User: A tyrosine in a loop stands out at this site on the M48 family metallopeptidase from Segatella copri.

The target sequence is MAQVNEKRIDFYYCHDTKFDNRNIQSWLRNIIKNKILDLANIELPKRLHYWEKEKNLYARQVIIKKMKRRNIWGQCSIYKQIFLPPKIVVFPLELIDEIILHEMSHLKFMHHRKQFWEYFSFLLGRDAKLCKMKESIFFAKYDEMIEFLLK

The starting 91-residue minibinder is MSMTPEEADRELEEIIRGHREWAADAEDQGERERYRYYRRRLRRAERALRRLRREGNEESAREVEAGLAEDRREEAEFGDELGGSSSPPRR

The two are predicted to dock like this:
């Protein structure tokens, strides 16, 4: 049995619970996924809207969805839709902001050439290339855990 | 609010430019299927623009508006399968 509240999940189990059981594992993963999805649908649009207002730069639509390609943490369509996967809601806020501002930069530059990086650094207020390095380190350390929890 | 022919023209020009840029990005990355995806959509947008400029009326602008709405729905549902995305985070 699980109880979910704002910042944690409380699990209640009996003495003879077998945590290596496939059904118990599936149940635990489903609870975690549901909480992450609920938080993402609230917090990610809220954070995007904050930056839209701060930068006076607006997407046509924000869509919270699981990406089919694992290595995508955000996407901006030609139609100015910004897609954010629910899993990033558990990232440090600084990284979430970097992802959001990266996608917002594509509202103006639909490429990864010099102008894009200059504009992204401008929106971010710091060197965007340093942000990319930090993201790589975080991803390498936590990718297996995140994928296991969300599979 | 219905798109005017002038608004539709401007929107299609922006869409065409975006598809060219992302097709070039896909080529830079060696992503053959993503490249073909953007090239196909680019050609569709170019045909729509040529028709709009030939007809130049409110009906052709409505067709552009409807086509763009459909394209946005397709991108929201299927774009991350074959369509390109901007990183981050590209590793």
């Amino acid at each position: 049995m699980a109880q979910v509240n704002e910042k944690r999940i409380d699990f209640y189990y009996c003495h003879d619970t077998k945590f290596d059981n496939r059904n118990i594992q599936s149940w635990l993963r489903n609870i975690i996924k549901n909480k992450i999805l609920d938080l993402a649908n609230i917090e990610l649009p809220k954070r995007l809207h904050y930056w839209e207002k701060e930068k006076n730069l607006y997407a046509r639509q924000v869509i919270i969805k699981k990406m089919k390609r694992r290595n995508i943490w955000g996407q901006c369509s030609i139609y100015k839709q910004i897609f954010l996967p629910p899993k990033i809601v558990v990232f440090p806020l600084e990284l979430i902001d970097e992802i959001i501002l990266h996608e917002m930069s594509h509202l103006k530059f639909m490429h990864h050439r010099k102008q894009f990086w200059e504009y992204f650094s401008f929106l971010l207020g710091r060197d965007a290339k340093l942000c990319k390095m930090k993201e790589s380190i975080f991803f390498a350390k936590y990718d297996e855990m995140i994928e296991f929890l969300l599979k | 609010m219905s798109m005017t022919p002038e608004e539709a023209d401007r929107e299609l020009e922006e869409i065409i430019r975006g598809h060219r840029e992302w097709a070039a990005d896909a080529e830079d990355q060696g992503e053959r299927e993503r490249y073909r995806y953007y090239r196909r959509r680019l050609r569709r947008a170019e045909r729509a623009l040529r028709r709009l400029r030939r007809e130049g009326n409110e009906e052709s602008a409505r067709e552009v508006e409807a086509g763009l709405a459909e394209d946005r729905r397709e991108e929201a549902e299927f774009g991350d399968e074959l369509g390109g995305s901007s990183s981050p985070p590209r590793r």

How are its mutants judged?

Reply: Each is compared with the reference, the best binder so far. All structures and binding effects come from computational prediction, not measurement.

User: Is the binder worse with Asp71 to Arg and Pro89 to Ile?

Reply: Yes, it is predicted to bind far worse. In the reference, Asp71 rests against that tyrosine, the target's Tyr79, and Pro89 against target Trp73. The mutant has no reliable pose, so the charge reversal and the loss of proline's rigidity both remain suspects.

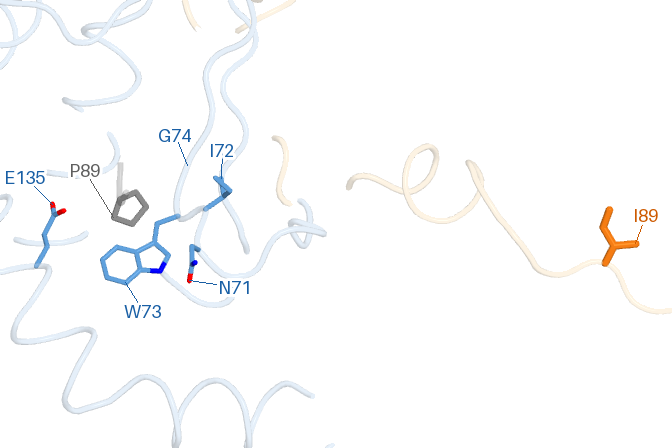
Pro89 to Ile overlaid on the earlier pose near target Trp73 and Glu135, with the old side chain gray, the new orange and the target blue. Each close-up shows one of several predicted models, with close polar atoms joined by dashes; a bond that most other predictions lack is treated as absent in the text.

User: Do Glu31 to Met and Arg91 to Ile reduce binding?

Reply: Yes, predicted binding falls sharply, and no dependable pose emerges. Both are binder loop residues: Glu31 has no lasting contact and Arg91 only grazes target Ser136. The contacts don't explain the loss.

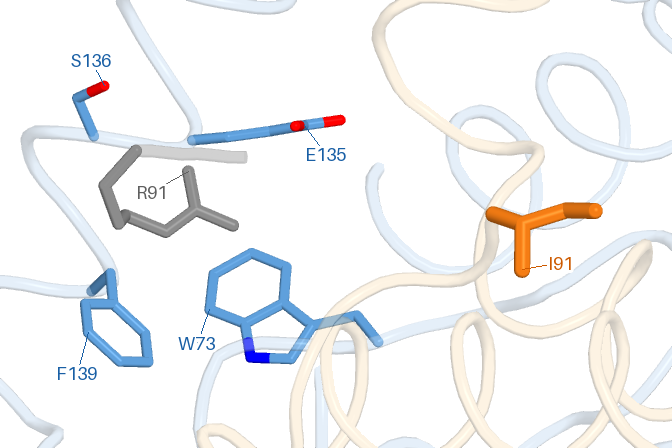
Arg91 to Ile overlaid on the earlier pose near target Ser136 and Phe139.

User: Are Gly18 to Glu and Trp22 to Leu tolerated without loss of affinity?

Reply: No, much of the predicted affinity is lost, and the pose is uncertain. On the binder's first helix, Trp22 lies against target Ile78 and Met110, which Gly18 brushes. Leucine may cover that hydrophobic patch poorly, or glutamate may crowd it with charge.

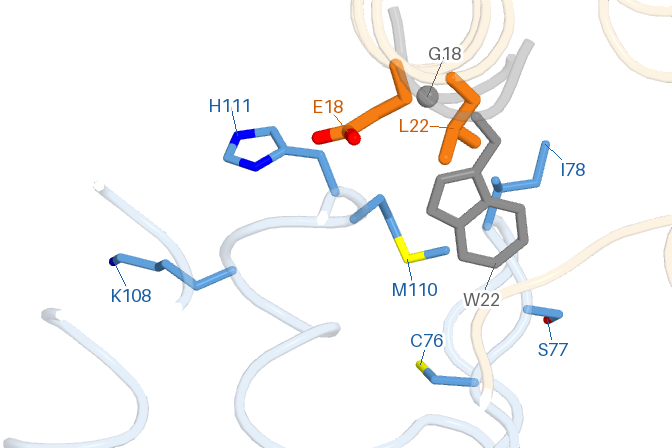
Trp22 to Leu and Gly18 to Glu beside target Ile78 and Met110.

User: Is a mutant with Glu31 to Ala and Ser87 to Lys likely to gain or lose affinity?

Reply: It is predicted to lose a great deal, with no trustworthy pose. Ser87, in the binder's tail, lightly touches target His102 and Glu103, and lysine may fit badly there. But Glu31 is replaced again, so it may matter despite making no steady contact.

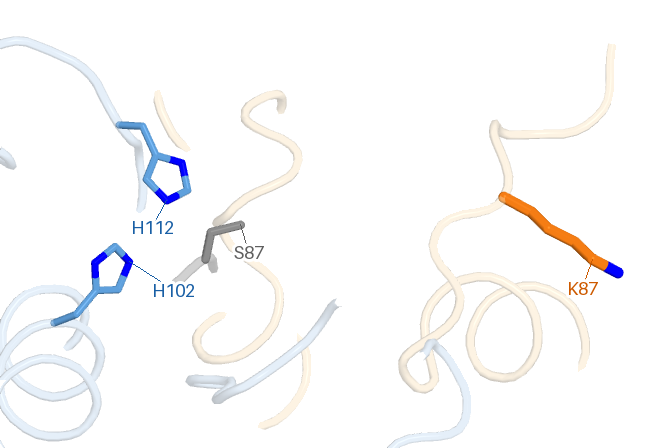
Ser87 to Lys overlaid on the earlier pose near target His102 and His112.

User: Are Ile15 to Leu and Glu81 to Val a gain-of-affinity pair?

Reply: No, they reduce predicted affinity. Leu15 keeps the packing on target Tyr79 and adds Ile78. Val81, on the third helix, still touches target Lys68 and gains a backbone hydrogen bond to Arg69, but cannot form glutamate's salt bridge with Lys68. Either mutation could be responsible.

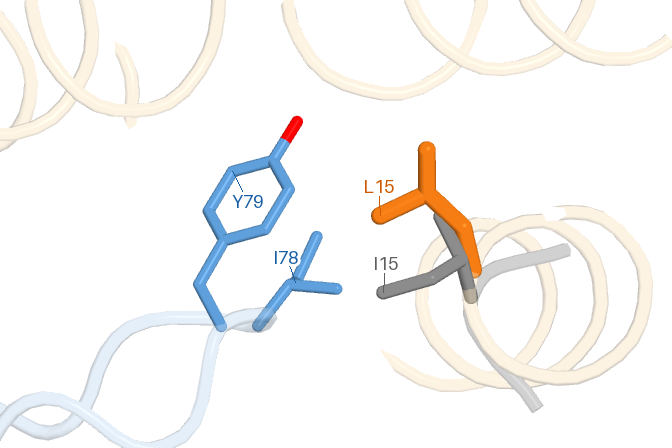
Ile15 to Leu beside target Ile78 and Tyr79.

User: Is the binder worse with Ala76 to Ile and Ser87 to Trp?

Reply: No, it is predicted to bind better and becomes the reference. Like alanine, Ile76 contacts target Phe83 and Lys65, but it also reaches Ile63. Where serine hardly touched, Trp87 packs against target Trp73, Ile99, His102 and Glu135, and its backbone pairs with that of Trp73. Both plausibly bury more hydrophobic surface, though the credit can't be divided.

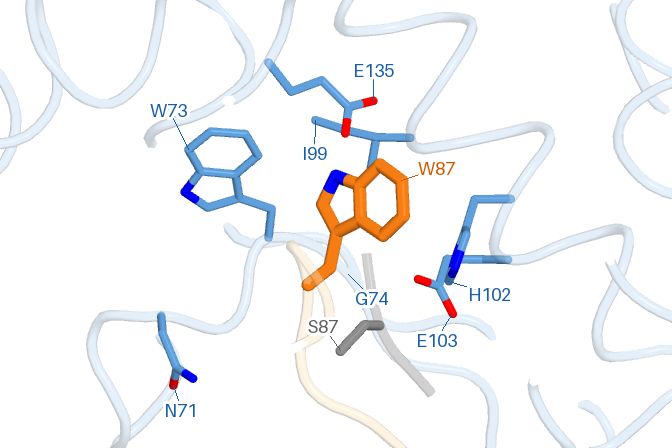
Ser87 to Trp among target Trp73, Ile99, His102 and Glu135.

User: Do Ile15 to Tyr and Arg91 to Tyr reduce binding?

Reply: Yes, greatly, in the prediction. Tyr15 keeps isoleucine's contacts with target Ile78 and Tyr79, and Tyr91 newly reaches target Trp117 and Lys129. However, binder Trp22 loses its backbone hydrogen bond with target Met110, and binder Arg41 its bond to Tyr79. The added rings may shift the binder out of register.

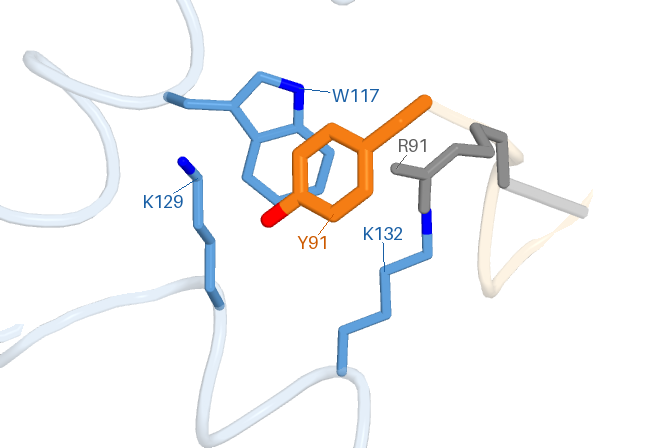
Arg91 to Tyr near target Trp117 and Lys129, with the old binder overlaid on the new pose.

User: Are Glu21 to Gln and Arg72 to Met tolerated?

Reply: Yes, and predicted affinity even improves, making this the reference. Gln21 keeps glutamate's hydrogen bond to the backbone of target Met110. Met72 preserves the packing on target Arg60, Tyr79 and Gln81 without placing a positive charge beside Arg60, which now forms a salt bridge with binder Glu11. Relieved repulsion is a plausible reason, although Gln21 may contribute.

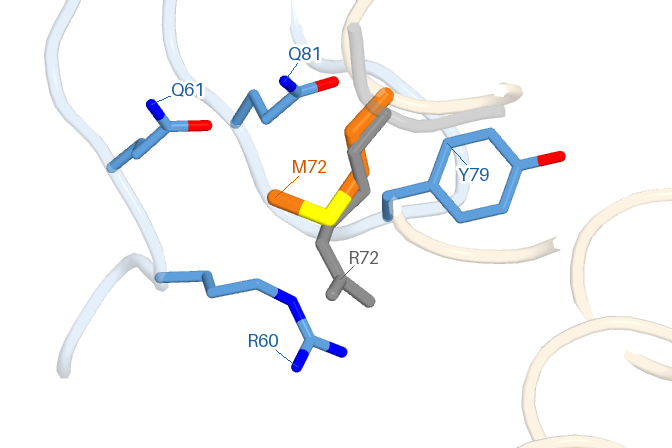
Arg72 to Met beside target Arg60, Tyr79 and Gln81.

User: Would Asp28 to Asn and Arg41 to Phe gain or lose affinity?

Reply: They are expected to lose it. Neutral Asn28 gives up the salt bridge with target Arg113. Phe41, on the second helix, only skims target Tyr79, to which arginine hydrogen bonded. Binder Gln21 also leaves target Met110, suggesting that this edge of the interface loosens.

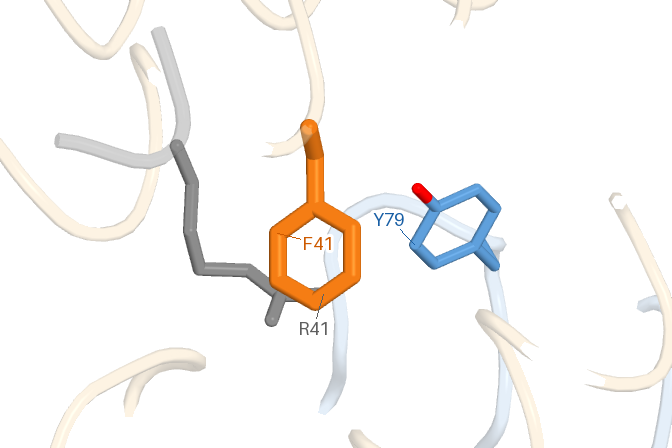
Arg41 to Phe beside target Tyr79.

User: Do Tyr38 to Leu and Glu81 to Tyr bring a gain?

Reply: No, predicted affinity is about unchanged, and the reference stays. Leu38 largely withdraws from target Ile78, and Tyr81 abandons target Lys68. New backbone bonds from the binder's tail to target Cys76 and Trp73 may compensate. The Glu81 salt bridge thus looks dispensable here.

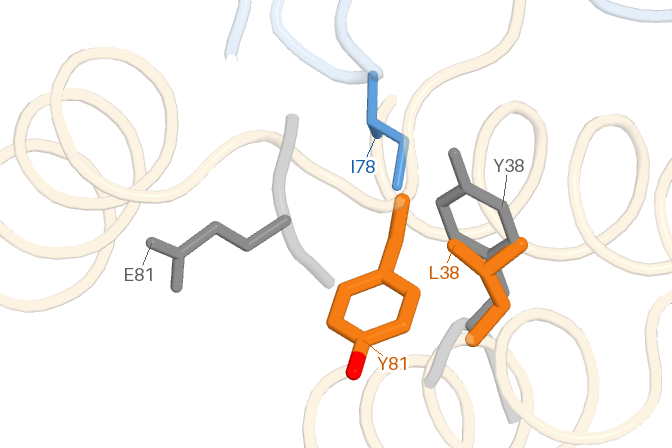
Glu81 to Tyr and Tyr38 to Leu, with target Ile78 drawn and the old binder overlaid on the new pose.

User: Is the binder worse with Glu11 to Asp and Ile15 to Leu?

Reply: Yes, it is modelled as far worse. Asp11 loses the salt bridge with target Arg60, presumably because it is too short. Leu15 still contacts target Ile78 and Tyr79, but it appears in an earlier weaker mutant too, so it isn't cleared.

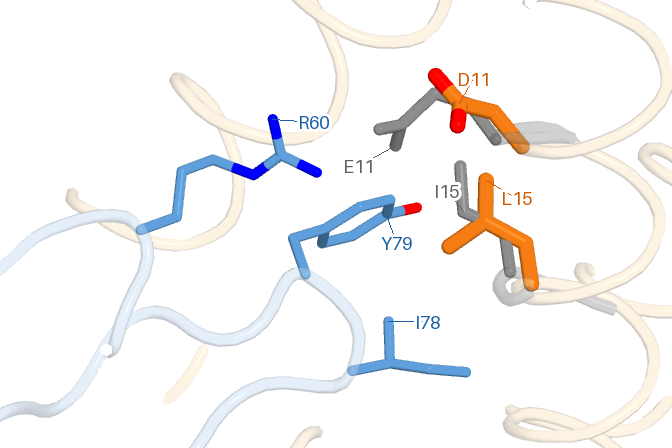
Ile15 to Leu and Glu11 to Asp near target Arg60, Ile78 and Tyr79.

User: Do Gly18 to Trp and Met72 to Ser reduce binding?

Reply: Yes, the predicted drop is large, leaving no credible pose. Serine is probably too small to replace methionine against target Arg60, Tyr79 and Gln81, while tryptophan may not fit glycine's space beside target Ile78 and Met110.

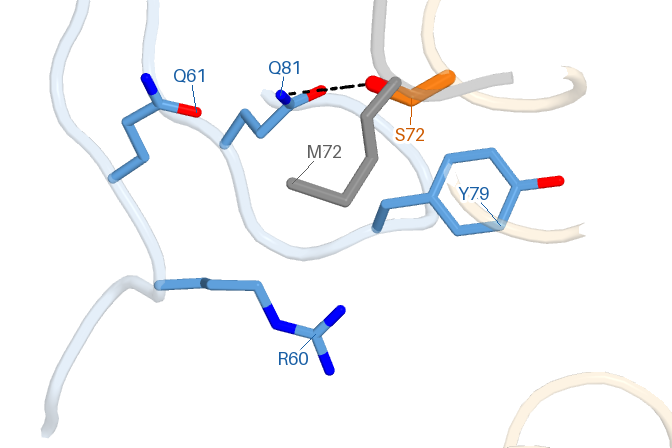
Met72 to Ser beside target Arg60, Tyr79 and Gln81.

User: Are Gly18 to Ala and Gly83 to Asp tolerated?

Reply: No, computed affinity falls steeply. Ala18 presses on target Ile78, and Asp83 gains a backbone hydrogen bond to target Arg69, yet binder Gln21 loses Met110 and binder Ile15 loses Ile78. Even a methyl group may push the first helix away, though Gly18 is never changed alone.

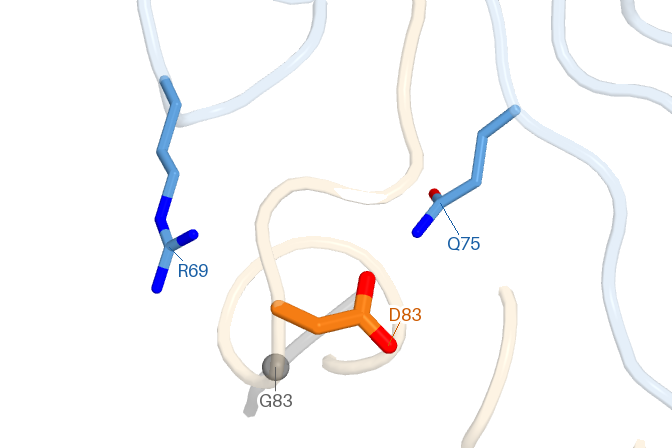
Gly83 to Asp near target Arg69 and Gln75.

User: Are Trp22 to His and Gly79 to Gln likely to gain or lose affinity?

Reply: They are predicted to lose heavily. His22 keeps target Ile78 and Met110, but not tryptophan's contacts with His106, His111 and His112 or its backbone bond with Met110. Binder Gln79 newly touches target Lys65. As with leucine, the smaller side chain at 22 probably cannot span the site.

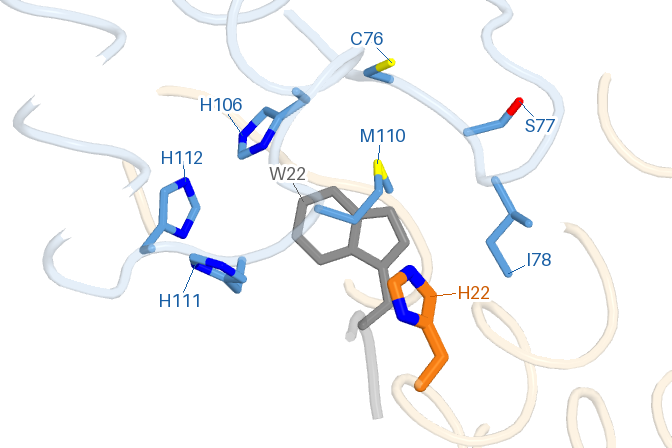
Trp22 to His among target Ile78, His106, Met110 and His112.

User: Are His19 to Asn and Arg41 to Ala a gain-of-affinity pair?

Reply: Yes, predicted affinity improves, and this becomes the reference. Asn19 stays against target Ile78, Ala41 gives up the hydrogen bond to target Tyr79, and binder Glu75 gains packing on target Phe83. The contacts hardly explain the gain, but Arg41's bond appears unnecessary, which casts more suspicion on Asn28 in the mutant with Phe41.

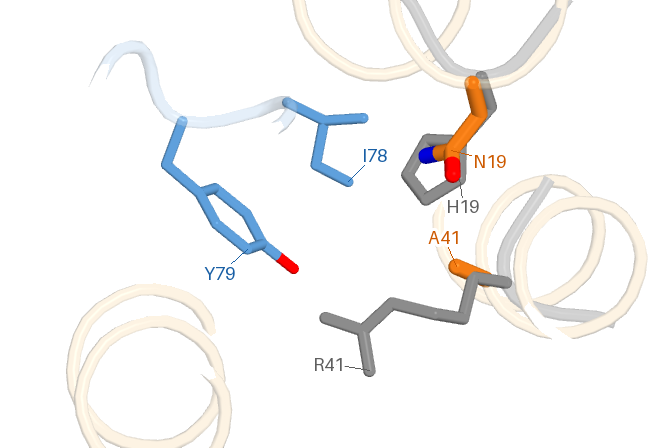
His19 to Asn and Arg41 to Ala beside target Ile78 and Tyr79.

User: Is the binder worse with Asp25 to Glu and Asp71 to Asn?

Reply: Yes, it is expected to bind worse. Glu25 keeps the hydrogen bonds to target His112 but leaves His111, while Asn71 adds a bond to target Tyr79. Binder Trp22 loses target Ile78 and its bond to the Cys76 backbone, so the longer glutamate may be displacing the helix.

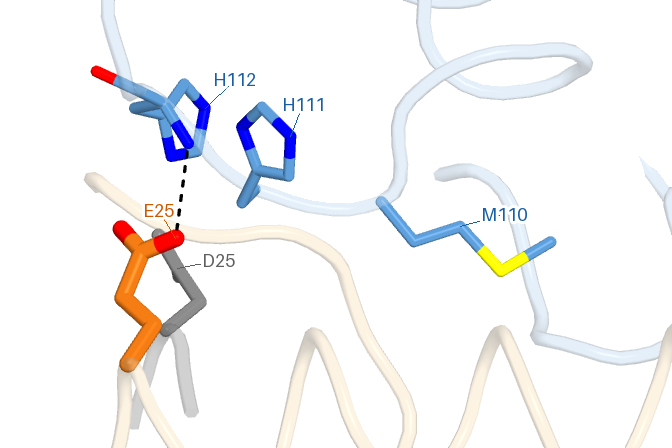
Asp25 to Glu beside target Met110, His111 and His112.

User: Do Asn19 to Leu and Gln21 to Asn reduce binding?

Reply: Yes, by a wide predicted margin. Leu19 still touches target Ile78, but Asn21 loses glutamine's packing and hydrogen bond at target Met110, probably for lack of reach. Binder Trp22 also loses its bonds to target Cys76 and Met110.

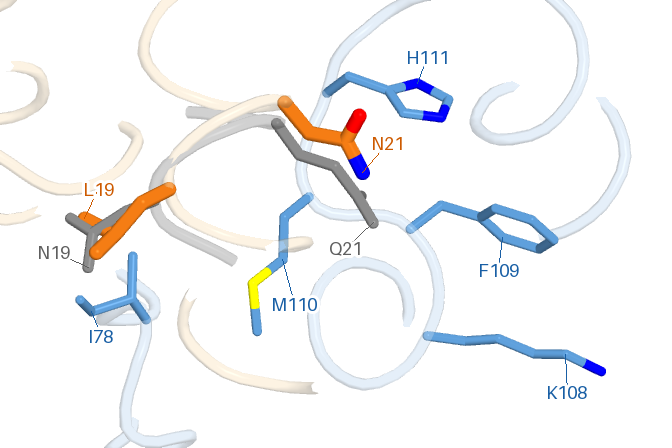
Gln21 to Asn and Asn19 to Leu near target Ile78, Met110 and His111.

User: Which design is best overall?

Reply: The one carrying His19 to Asn, Glu21 to Gln, Arg41 to Ala, Arg72 to Met, Ala76 to Ile and Ser87 to Trp. It is predicted to bind far better than the start, with a confidently modelled interface.

Its sequence is MSMTPEEADRELEEIIRGNRQWAADAEDQGERERYRYYRRALRRAERALRRLRREGNEESAREVEAGLAEDMREEIEFGDELGGSSWPPRR

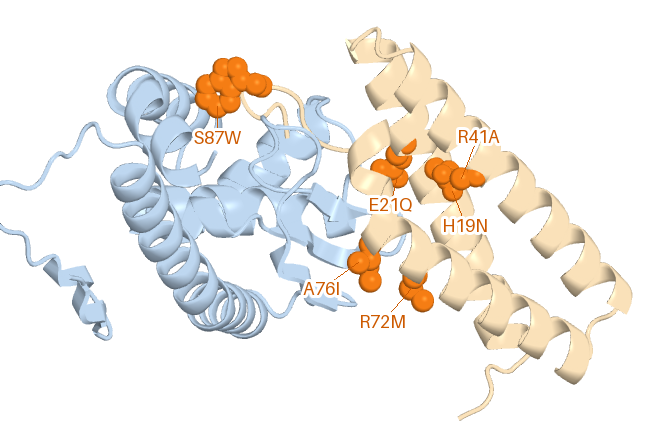
The final complex, with the target pale blue, the binder pale orange and side chains that differ from the start as orange spheres.

User: What does this target want from a binder?

Reply: The predictions, all from paired mutations, favor a first helix seated closely on target Ile78, Tyr79 and Met110. That means isoleucine at binder position 15, glycine at 18, glutamine's reach at 21 and tryptophan at 22. Acidic binder residues flank them: Glu11 for target Arg60, Asp25 for His112 and Asp28 for Arg113.

Farther along, they favor hydrophobic side chains: binder Met72 against target Arg60 and Tyr79, Ile76 against Ile63 and Phe83, and Trp87 against Trp73. They disfavor positive charge beside target Arg60, bulk at binder position 18, shorter side chains at 11, 21 or 22, and new contacts that come at the cost of the hydrogen bonds to the target's Met110 backbone.